# Reading an Interface Trial by Trial: A Minibinder Against a RelE/ParE-Family Toxin

The target is a type II toxin-antitoxin system toxin of the RelE/ParE family, from Planctomycetia. All the structures and binding outcomes below were computed; none was measured in an assay.

Target sequence: MGVAAWTPVAEEDLDDILFQIAVVDGRPETAERIYGEIRDRANEHAARNLPPVKHPLAPSEWSYFRHKRWLLFYRLHTNGIEVMRLIDGVRDLPRQLPENE

Starting binder sequence: MAKFKSPETEETLYEILRRYRKTFNLEQAISDALDFLQALREQQSSSSDGEDDLEEIATNLLAFFDFMERRRRQ

Predicted structure:
Amino acid sequence: MGVAAWTPVAEEDLDDILFQIAVVDGRPETAERIYGEIRDRANEHAARNLPPVKHPLAPSEWSYFRHKRWLLFYRLHTNGIEVMRLIDGVRDLPRQLPENE
Amino acid sequence: MAKFKSPETEETLYEILRRYRKTFNLEQAISDALDFLQALREQQSSSSDGEDDLEEIATNLLAFFDFMERRRRQ
């Protein structure tokens, strides 16, 4: 049975997203819904072994899926997935270009 | 009308969140939030609509810290 474990950094990413929606944007009901949706999607990936998708800007051992505007990056492990980052796909993508001069 | 969503207001709210994340001191985070909201009220126009926005911010902020505490324990 797979489990979605969240790294401390991923928990902070989630806190930031929810804080923006609930407090800064003033939409606490939306934040509560988004929280549940993101947790449910991570648990689905942990339980169902959904096909991994790679992102060219992320470490090669990470897979990801998209939920609305956010990208959840994770890696597989024996007991499910480990969520590494949760990034705003519109604004916060890491800028990592291959060094191919 | 209230400008609580200004870049400066937004940054201060995130500083409060970041400080809480470093210390997990809920009492300090609540105190910081209340001090900030009081300063914002004094800064805003004396029009009656400004207080409604501040009350909403305070309610949502305190609820968010309670939510974070519950997640941390569970």

The site lies mostly on target helices and has two characters. One is greasy: L18, F19, A22, V23 and V24, with P28 and Y35 further along. The other is acidic: E12, D15 and D16, then E29 and E32. G26 sits in a loop between them.

The 74-residue binder met this surface with its helices 1 and 3. In the starting model, helix 1 placed L13, Y14 and L17 against the target's F19, while R21 paired with the acids E12 and D15. On helix 3, L61 and F64 covered F19 and V23, F67 lay against L18 and Y35, and R71 reached D15.

Each trial changed the template, meaning the best design so far. Try to guess each outcome from the mutations alone.

## Trial 1: E10Q + L13R + L61I + F67E

The mutations E10Q and L13R on helix 1, with L61I and F67E on helix 3, gave a design predicted to bind much worse than the starting template, which was kept. The model settled on no reliable placement, so there were no new contacts to read. In the template, L13 and L61 touched the target's F19 and V23, F67 touched L18 and Y35, and E10 lay against V24. A likely reason is that L13R and F67E put charge where the binder had met greasy side chains, though four mutations came together.

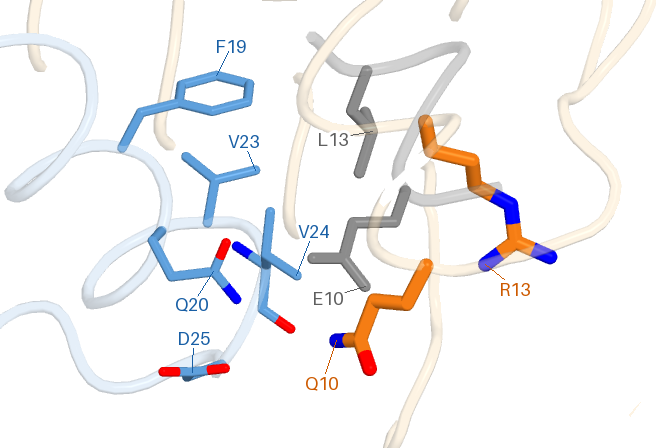
Close-up of E10Q and L13R laid onto the earlier design's pose, with old side chains in gray, new ones in orange and target residues including F19, V23 and V24 in blue. The close-ups each come from a single predicted structure, whose polar contacts are dashed; the discussion ignores those that don't recur across predictions.

## Trial 2: F64S + M68H

With F64S and M68H, both on helix 3, the binder was predicted to bind much worse, and the template stayed the starting design. Again no trustworthy pose emerged. F64 had touched the target's D15, L18, F19 and V23, whereas M68 had made only slight contact with D15. Serine is small and polar, so F64S probably cost much of the greasy contact, but M68H was not tested apart from it.

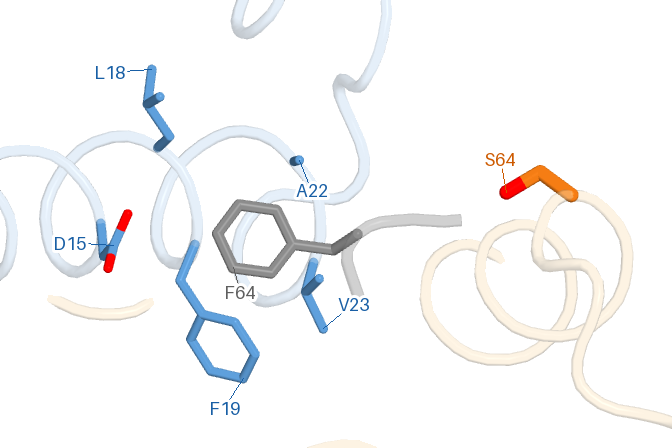
Close-up of F64S laid onto the earlier design's pose, with target residues D15, L18, F19, A22 and V23.

## Trial 3: L17F + N60D

L17F on helix 1 and N60D on helix 3 were predicted to leave binding about the same, so the template did not change. F17 kept the contact with the target's F19 and added D15. D60 still touched P28 and gained G26, but lost the hydrogen bond N60 had made to the backbone of A22. Elsewhere, F4 reached V24, while L13 let go of F19 and V23 and R21 lost its salt bridge with E12. Gains and losses may roughly have cancelled.

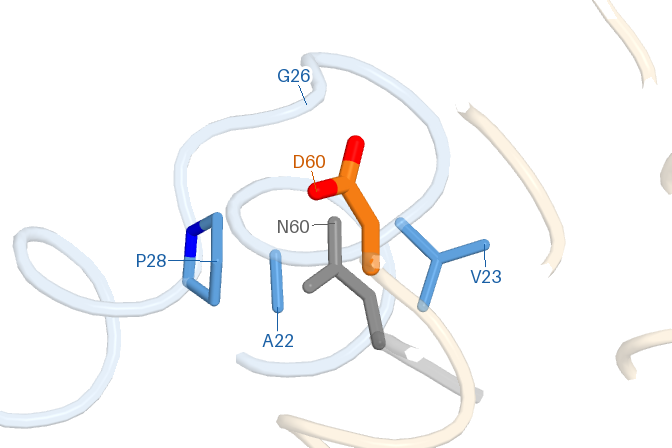
Close-up of N60D, with target residues A22, V23, G26 and P28.

## Trial 4: K5P + Y14S + R21E + F64S

The combination of K5P in a loop, Y14S and R21E on helix 1, and F64S on helix 3 was predicted to bind much worse than the starting design, which remained the template. No dependable pose came out. The template's Y14 had bonded to Q20 and to the backbone of D16, and R21 had paired with the target's E12 and D15. R21E set a negative charge facing those acids, a plausible source of repulsion. F64S was also present, as in trial 2, so the blame cannot be divided.

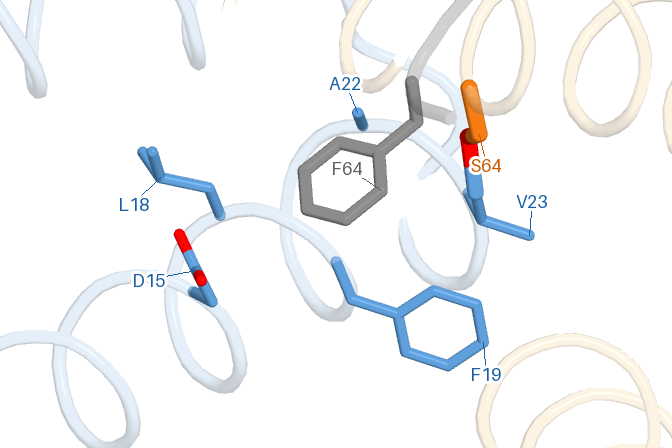
Close-up of F64S, with target residues D15, L18, F19, A22 and V23.

## Trial 5: L17F + R71I

L17F on helix 1 and R71I on helix 3 produced a design predicted to bind better, and it became the new template. R71 had formed salt bridges with the target's E11 and D15, but it also sat near R39, a like charge. I71 gave up those bridges and kept its contact with Y35. F17 touched D15 and F19, F4 gained V23 and V24, and the whole pose shifted. Relief from the R39 repulsion may have helped. L17F had come out level beside N60D, which points towards R71I without proving it.

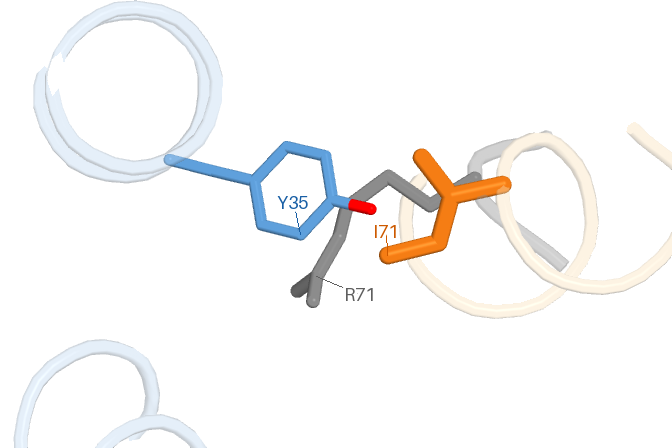
Close-up of R71I, with the old binder laid onto the new pose and target residue Y35.

## Trial 6: A63R + M68Y

Two helix 3 mutations, A63R and M68Y, were predicted to bind about as well as the trial 5 template, which was kept. A63 had touched only P28; R63 kept that contact, added E29 and formed a salt bridge with the target's E32. Y68 gained a hydrogen bond to D15. Meanwhile the binder's R70 lost its own salt bridge with E32, so one favorable charge pair may simply have replaced another.

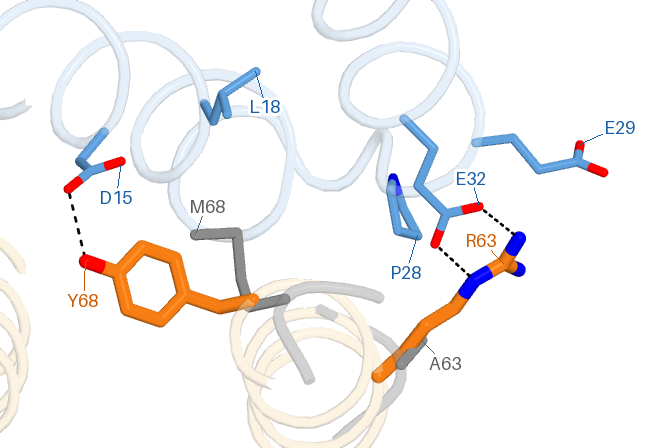
Close-up of A63R and M68Y, with target residues D15, L18, P28, E29 and E32.

## Trial 7: A2S + R18K + L61F + F67Y

A2S in the N-terminal loop, R18K on helix 1, and L61F and F67Y on helix 3 were together predicted to bind worse, so the trial 5 template stood. On paper the interface had grown: K18 formed salt bridges with the target's E12 and D16, F61 kept V23 and added F19, and Y67 held on to E32 and Y35. S2 still made only light contact with V24 and D25. These contacts do not explain the decline.

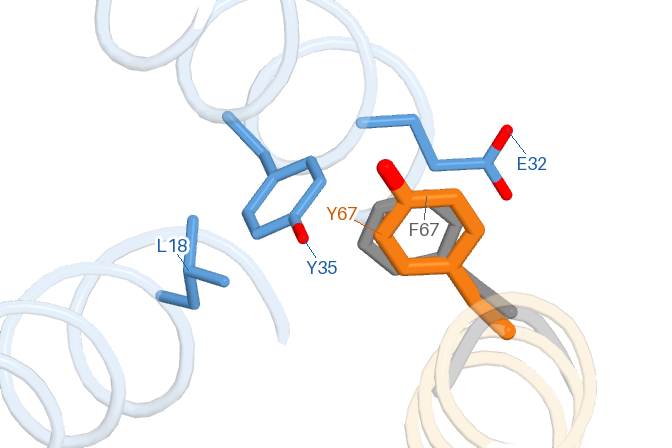
Close-up of F67Y, with target residues L18, E32 and Y35.

## Trial 8: L13P + R21K + A63R + F67Y

L13P and R21K on helix 1, joined by A63R and F67Y on helix 3, were predicted to bind much worse than the template, which did not change. No reliable pose was found. L13 had touched the target's F19, and R21 had paired with D15. Proline disrupts helices, so L13P may well have upset helix 1 itself. That remains an inference, since three other mutations were present.

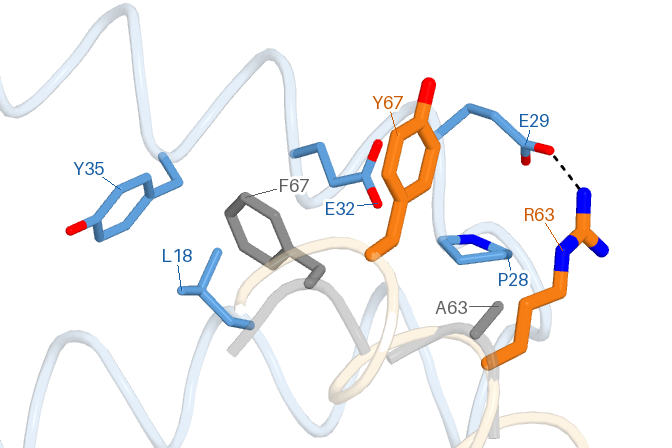
Close-up of A63R and F67Y, with target residues L18, P28, E29, E32 and Y35.

## Trial 9: E10Q + A63R

For E10Q on helix 1 with A63R on helix 3, predicted binding was about the same, and the template stayed. Q10 kept E10's contact with the target's V24. R63 formed salt bridges with E29 and E32, opposite charges that suit arginine. Y14, though not mutated, exchanged its hydrogen bond to D16 for one to Q20. Why the added salt bridges brought no predicted gain is not clear from the contacts.

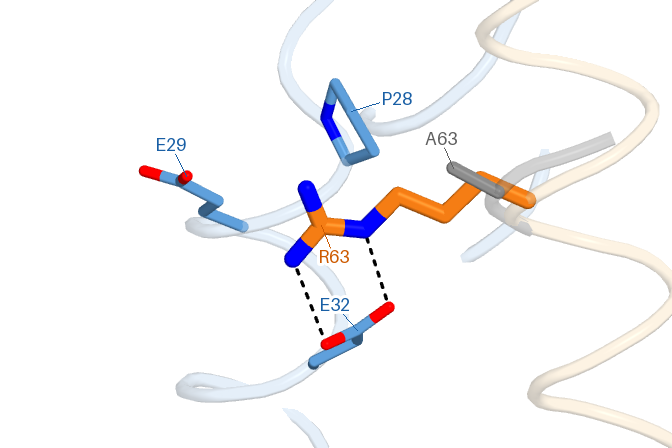
Close-up of A63R, with target residues P28, E29 and E32.

## Trial 10: Y14H + S47D

Y14H on helix 1 and S47D in a loop were predicted to make no real difference, so the trial 5 template was retained. H14 kept the hydrogen bond to the target's D16 and the contact with F19, which may be why the swap was tolerated: histidine is also aromatic and polar. Residue 47 had no steady contact with the target before or after.

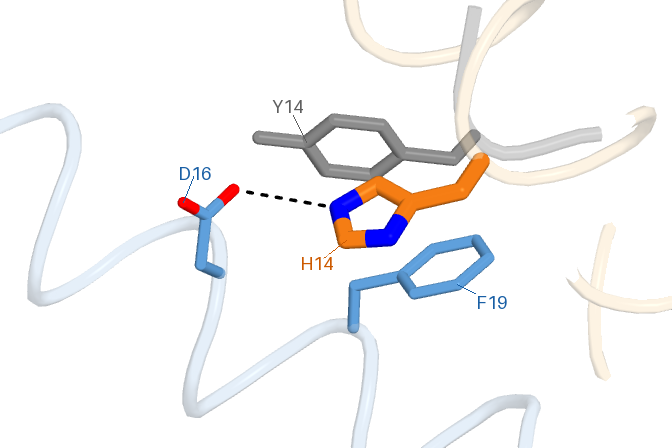
Close-up of Y14H, with target residues D16 and F19.

## Trial 11: K3E + R18Y

K3E in the N-terminal loop and R18Y on helix 1 gave a design predicted to bind worse, and the template was unchanged. Y18 gained a contact with the target's D16, where R18 had held nothing steadily. K3 had only grazed V24, and E3 lost even that. The unmutated R21 also dropped its salt bridge with D15. Both mutations removed positive charge from a binder facing an acidic site, which may have counted against it.

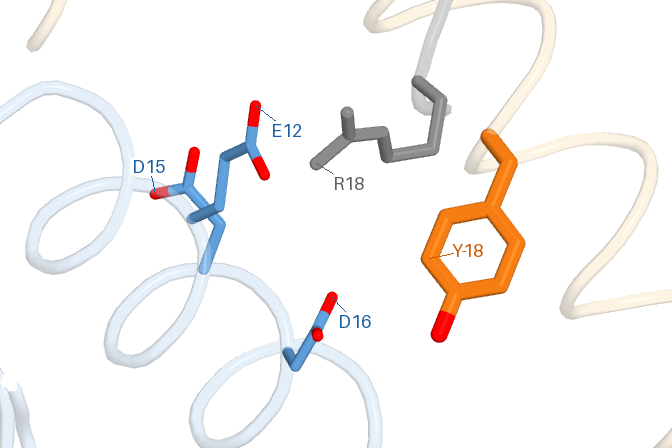
Close-up of R18Y, with target residues E12, D15 and D16.

## Trial 12: A2I + L61W + F64L + I71V

Loop mutation A2I, combined with L61W, F64L and I71V on helix 3, was predicted to bind worse than the trial 5 template, which stayed in place. Most contacts survived. L64 touched the same target residues as F64 had (L18, F19, A22 and V23), V71 still met Y35, and W61 added F19 to V23. I2 gained G26 and a backbone hydrogen bond with D25. The listed contacts therefore do not account for the result.

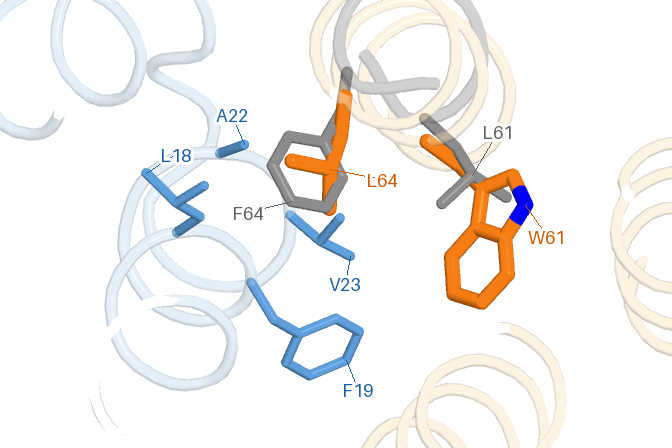
Close-up of L61W and F64L, with target residues L18, F19, A22 and V23.

## Trial 13: R18E + R21N + L61P + M68I

R18E and R21N on helix 1, plus L61P and M68I on helix 3, were predicted to bind much worse, leaving the template as it was. The model offered no dependable pose. L61 had touched the target's V23, R21 had paired with D15, and M68 had made slight contact with D15 and L18. Proline within helix 3 probably disturbed the helix, although the lost positive charges could also have contributed.

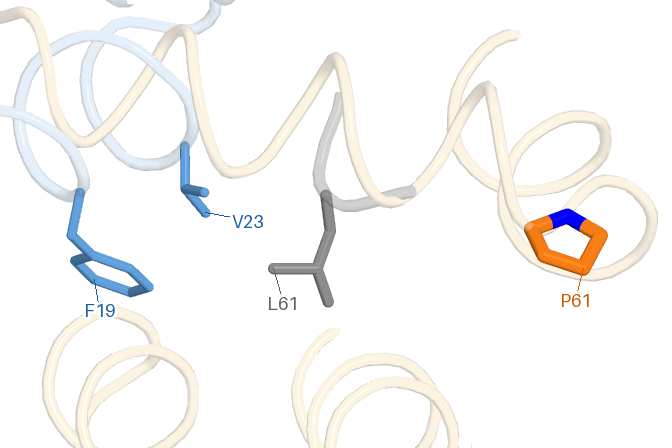
Close-up of L61P laid onto the earlier design's pose, with target residues F19 and V23.

## Trial 14: E10W + R18K + F64K + F67L

E10W and R18K on helix 1, with F64K and F67L on helix 3, were predicted to bind much worse than the template, which was kept. Helix 1 gained: W10 touched the target's F19 and V24, and K18 paired with E12. Helix 3 lost: K64 held none of the four greasy residues F64 had covered, and L67 no longer met E32 or Y35. The pose shifted too. A charged lysine is a poor match for a greasy patch, a probable part of the cause.

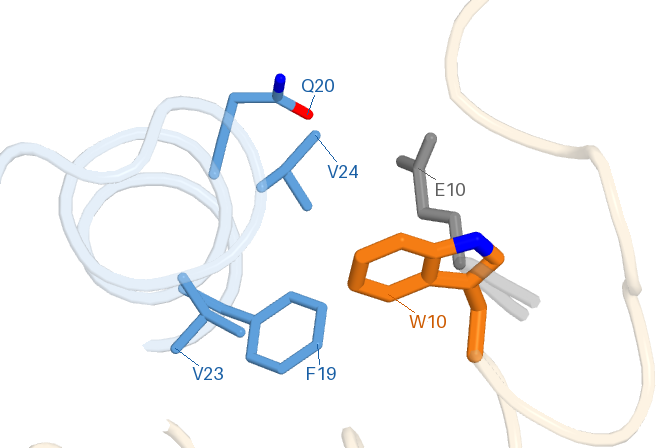
Close-up of E10W, with target residues F19, Q20, V23 and V24.

## Trial 15: A2L + Y14F + R21K + I71F

A2L in the loop, Y14F and R21K on helix 1, and I71F on helix 3 led to much worse predicted binding, and the template held. F14 kept the target's F19 but lost the hydrogen bond to D16, as phenylalanine has no hydroxyl group. K21's salt bridge moved from D15 to D16, and F71 still touched Y35. The missing hydrogen bond may have mattered, but it was not isolated.

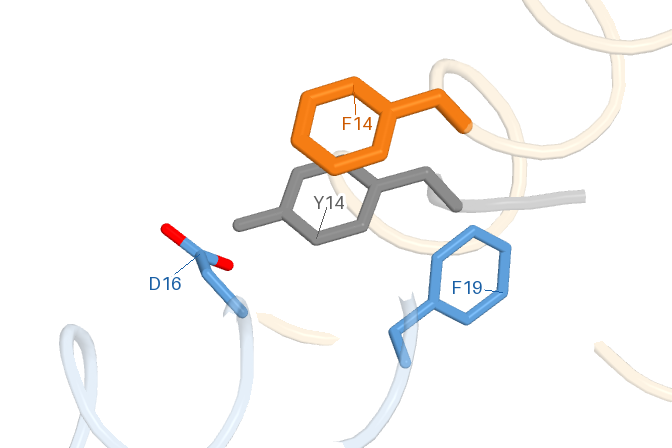
Close-up of Y14F, with target residues D16 and F19.

## Trial 16: A2I + R18H + F64W + I71Y

A2I in the loop, R18H on helix 1, and F64W and I71Y on helix 3 were predicted to bind much worse, so the trial 5 template remained. W64 kept the target's F19, A22 and V23 but lost L18. Y71 kept Y35 and added a hydrogen bond to E32, while H18 only brushed D16. Tryptophan is larger than phenylalanine and may have fitted less well at position 64.

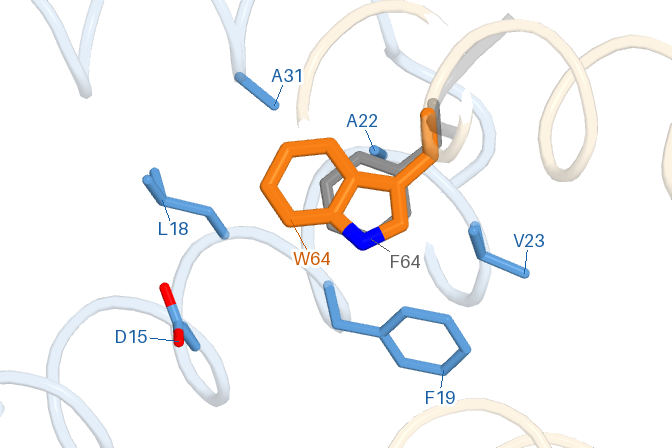
Close-up of F64W, with target residues D15, L18, F19, A22, V23 and A31.

## Trial 17: R18Q + N60D + L61I + A63R

R18Q on helix 1, with N60D, L61I and A63R on helix 3, gave a design predicted to bind better than the trial 5 template, and it took over that role. D60 still touched the target's G26 and P28, and I61 still touched V23. R63 formed salt bridges with E29 and E32, while the unmutated R21 added E12 and D16 to its partners. R70 lost E32. The extra pairing of opposite charges may have helped, but A63R had twice come out level in other company, so the gain belongs to the set.

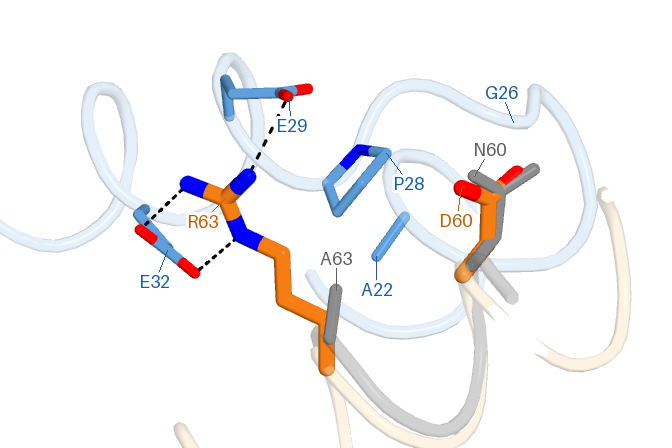
Close-up of N60D and A63R, with target residues A22, G26, P28, E29 and E32.

## Trial 18: Y14H + S45A

Y14H on helix 1 and S45A in a loop were predicted to bind about the same as the trial 17 template, which was kept. As in trial 10, H14 held the hydrogen bond to the target's D16 and the contact with F19. Q18 gained a hydrogen bond to D16 while R21 lost its salt bridge there, a possible trade. Residue 45 made no steady contact in either design.

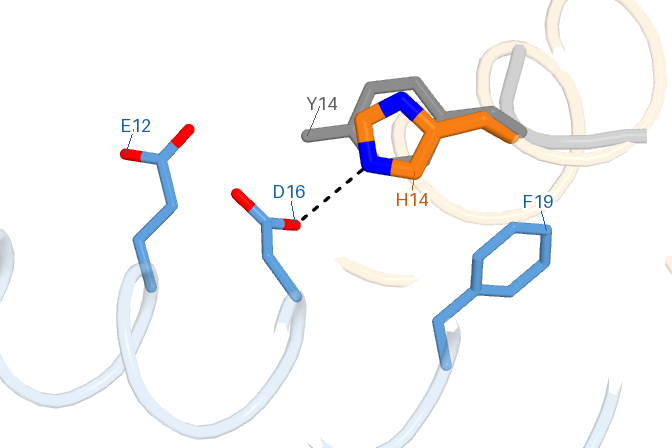
Close-up of Y14H, with target residues E12, D16 and F19.

## The Best Design

The best design overall was the trial 17 binder, which carried L17F + R18Q + N60D + L61I + A63R + R71I relative to the start. It was predicted to bind far better than the starting design, with a confidently modelled interface.

Final binder sequence: MAKFKSPETEETLYEIFQRYRKTFNLEQAISDALDFLQALREQQSSSSDGEDDLEEIATDILRFFDFMERIRRQ

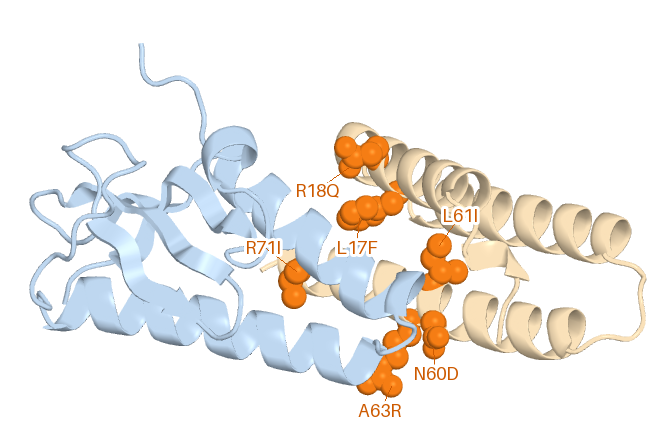
The whole final complex, with the target in pale blue, the binder in pale orange and the side chains that differ from the start as orange spheres.

## What This Target Wants from a Binder

The predictions favored a greasy core flanked by positive charge. At the core, F64 covered the target's L18, F19, A22 and V23; serine, lysine, leucine and tryptophan there all appeared in designs that did worse, though never alone. Leucine at 13 and phenylalanine at 17 suited F19. Position 61, facing V23, accepted isoleucine in the best design, while the sets with phenylalanine, tryptophan or proline lost ground. Phenylalanine at 67 and isoleucine at 71 served Y35, and no set that replaced either of them improved.

Around that core, the acids called for arginine. R21 paired with E12, D15 and D16, and every set that replaced it fell far behind. R63 reached E29 and E32; it was level twice, part of one gain, and part of one failure that also carried L13P. Position 14 favored an aromatic side chain that can also hydrogen bond to D16: tyrosine and histidine were level, while the sets with phenylalanine or serine did much worse.

Some positions were more forgiving. Glutamine matched glutamate at 10 in trial 9, and aspartate at 60 was level once and part of one gain.

The predictions advise against charged or small polar residues in the greasy core, proline within the binding helices, and negative charge facing the target's acids. Because mutations always came in groups, these are leanings rather than proven rules. Extra contacts alone did not guarantee a better prediction, as trial 7 showed.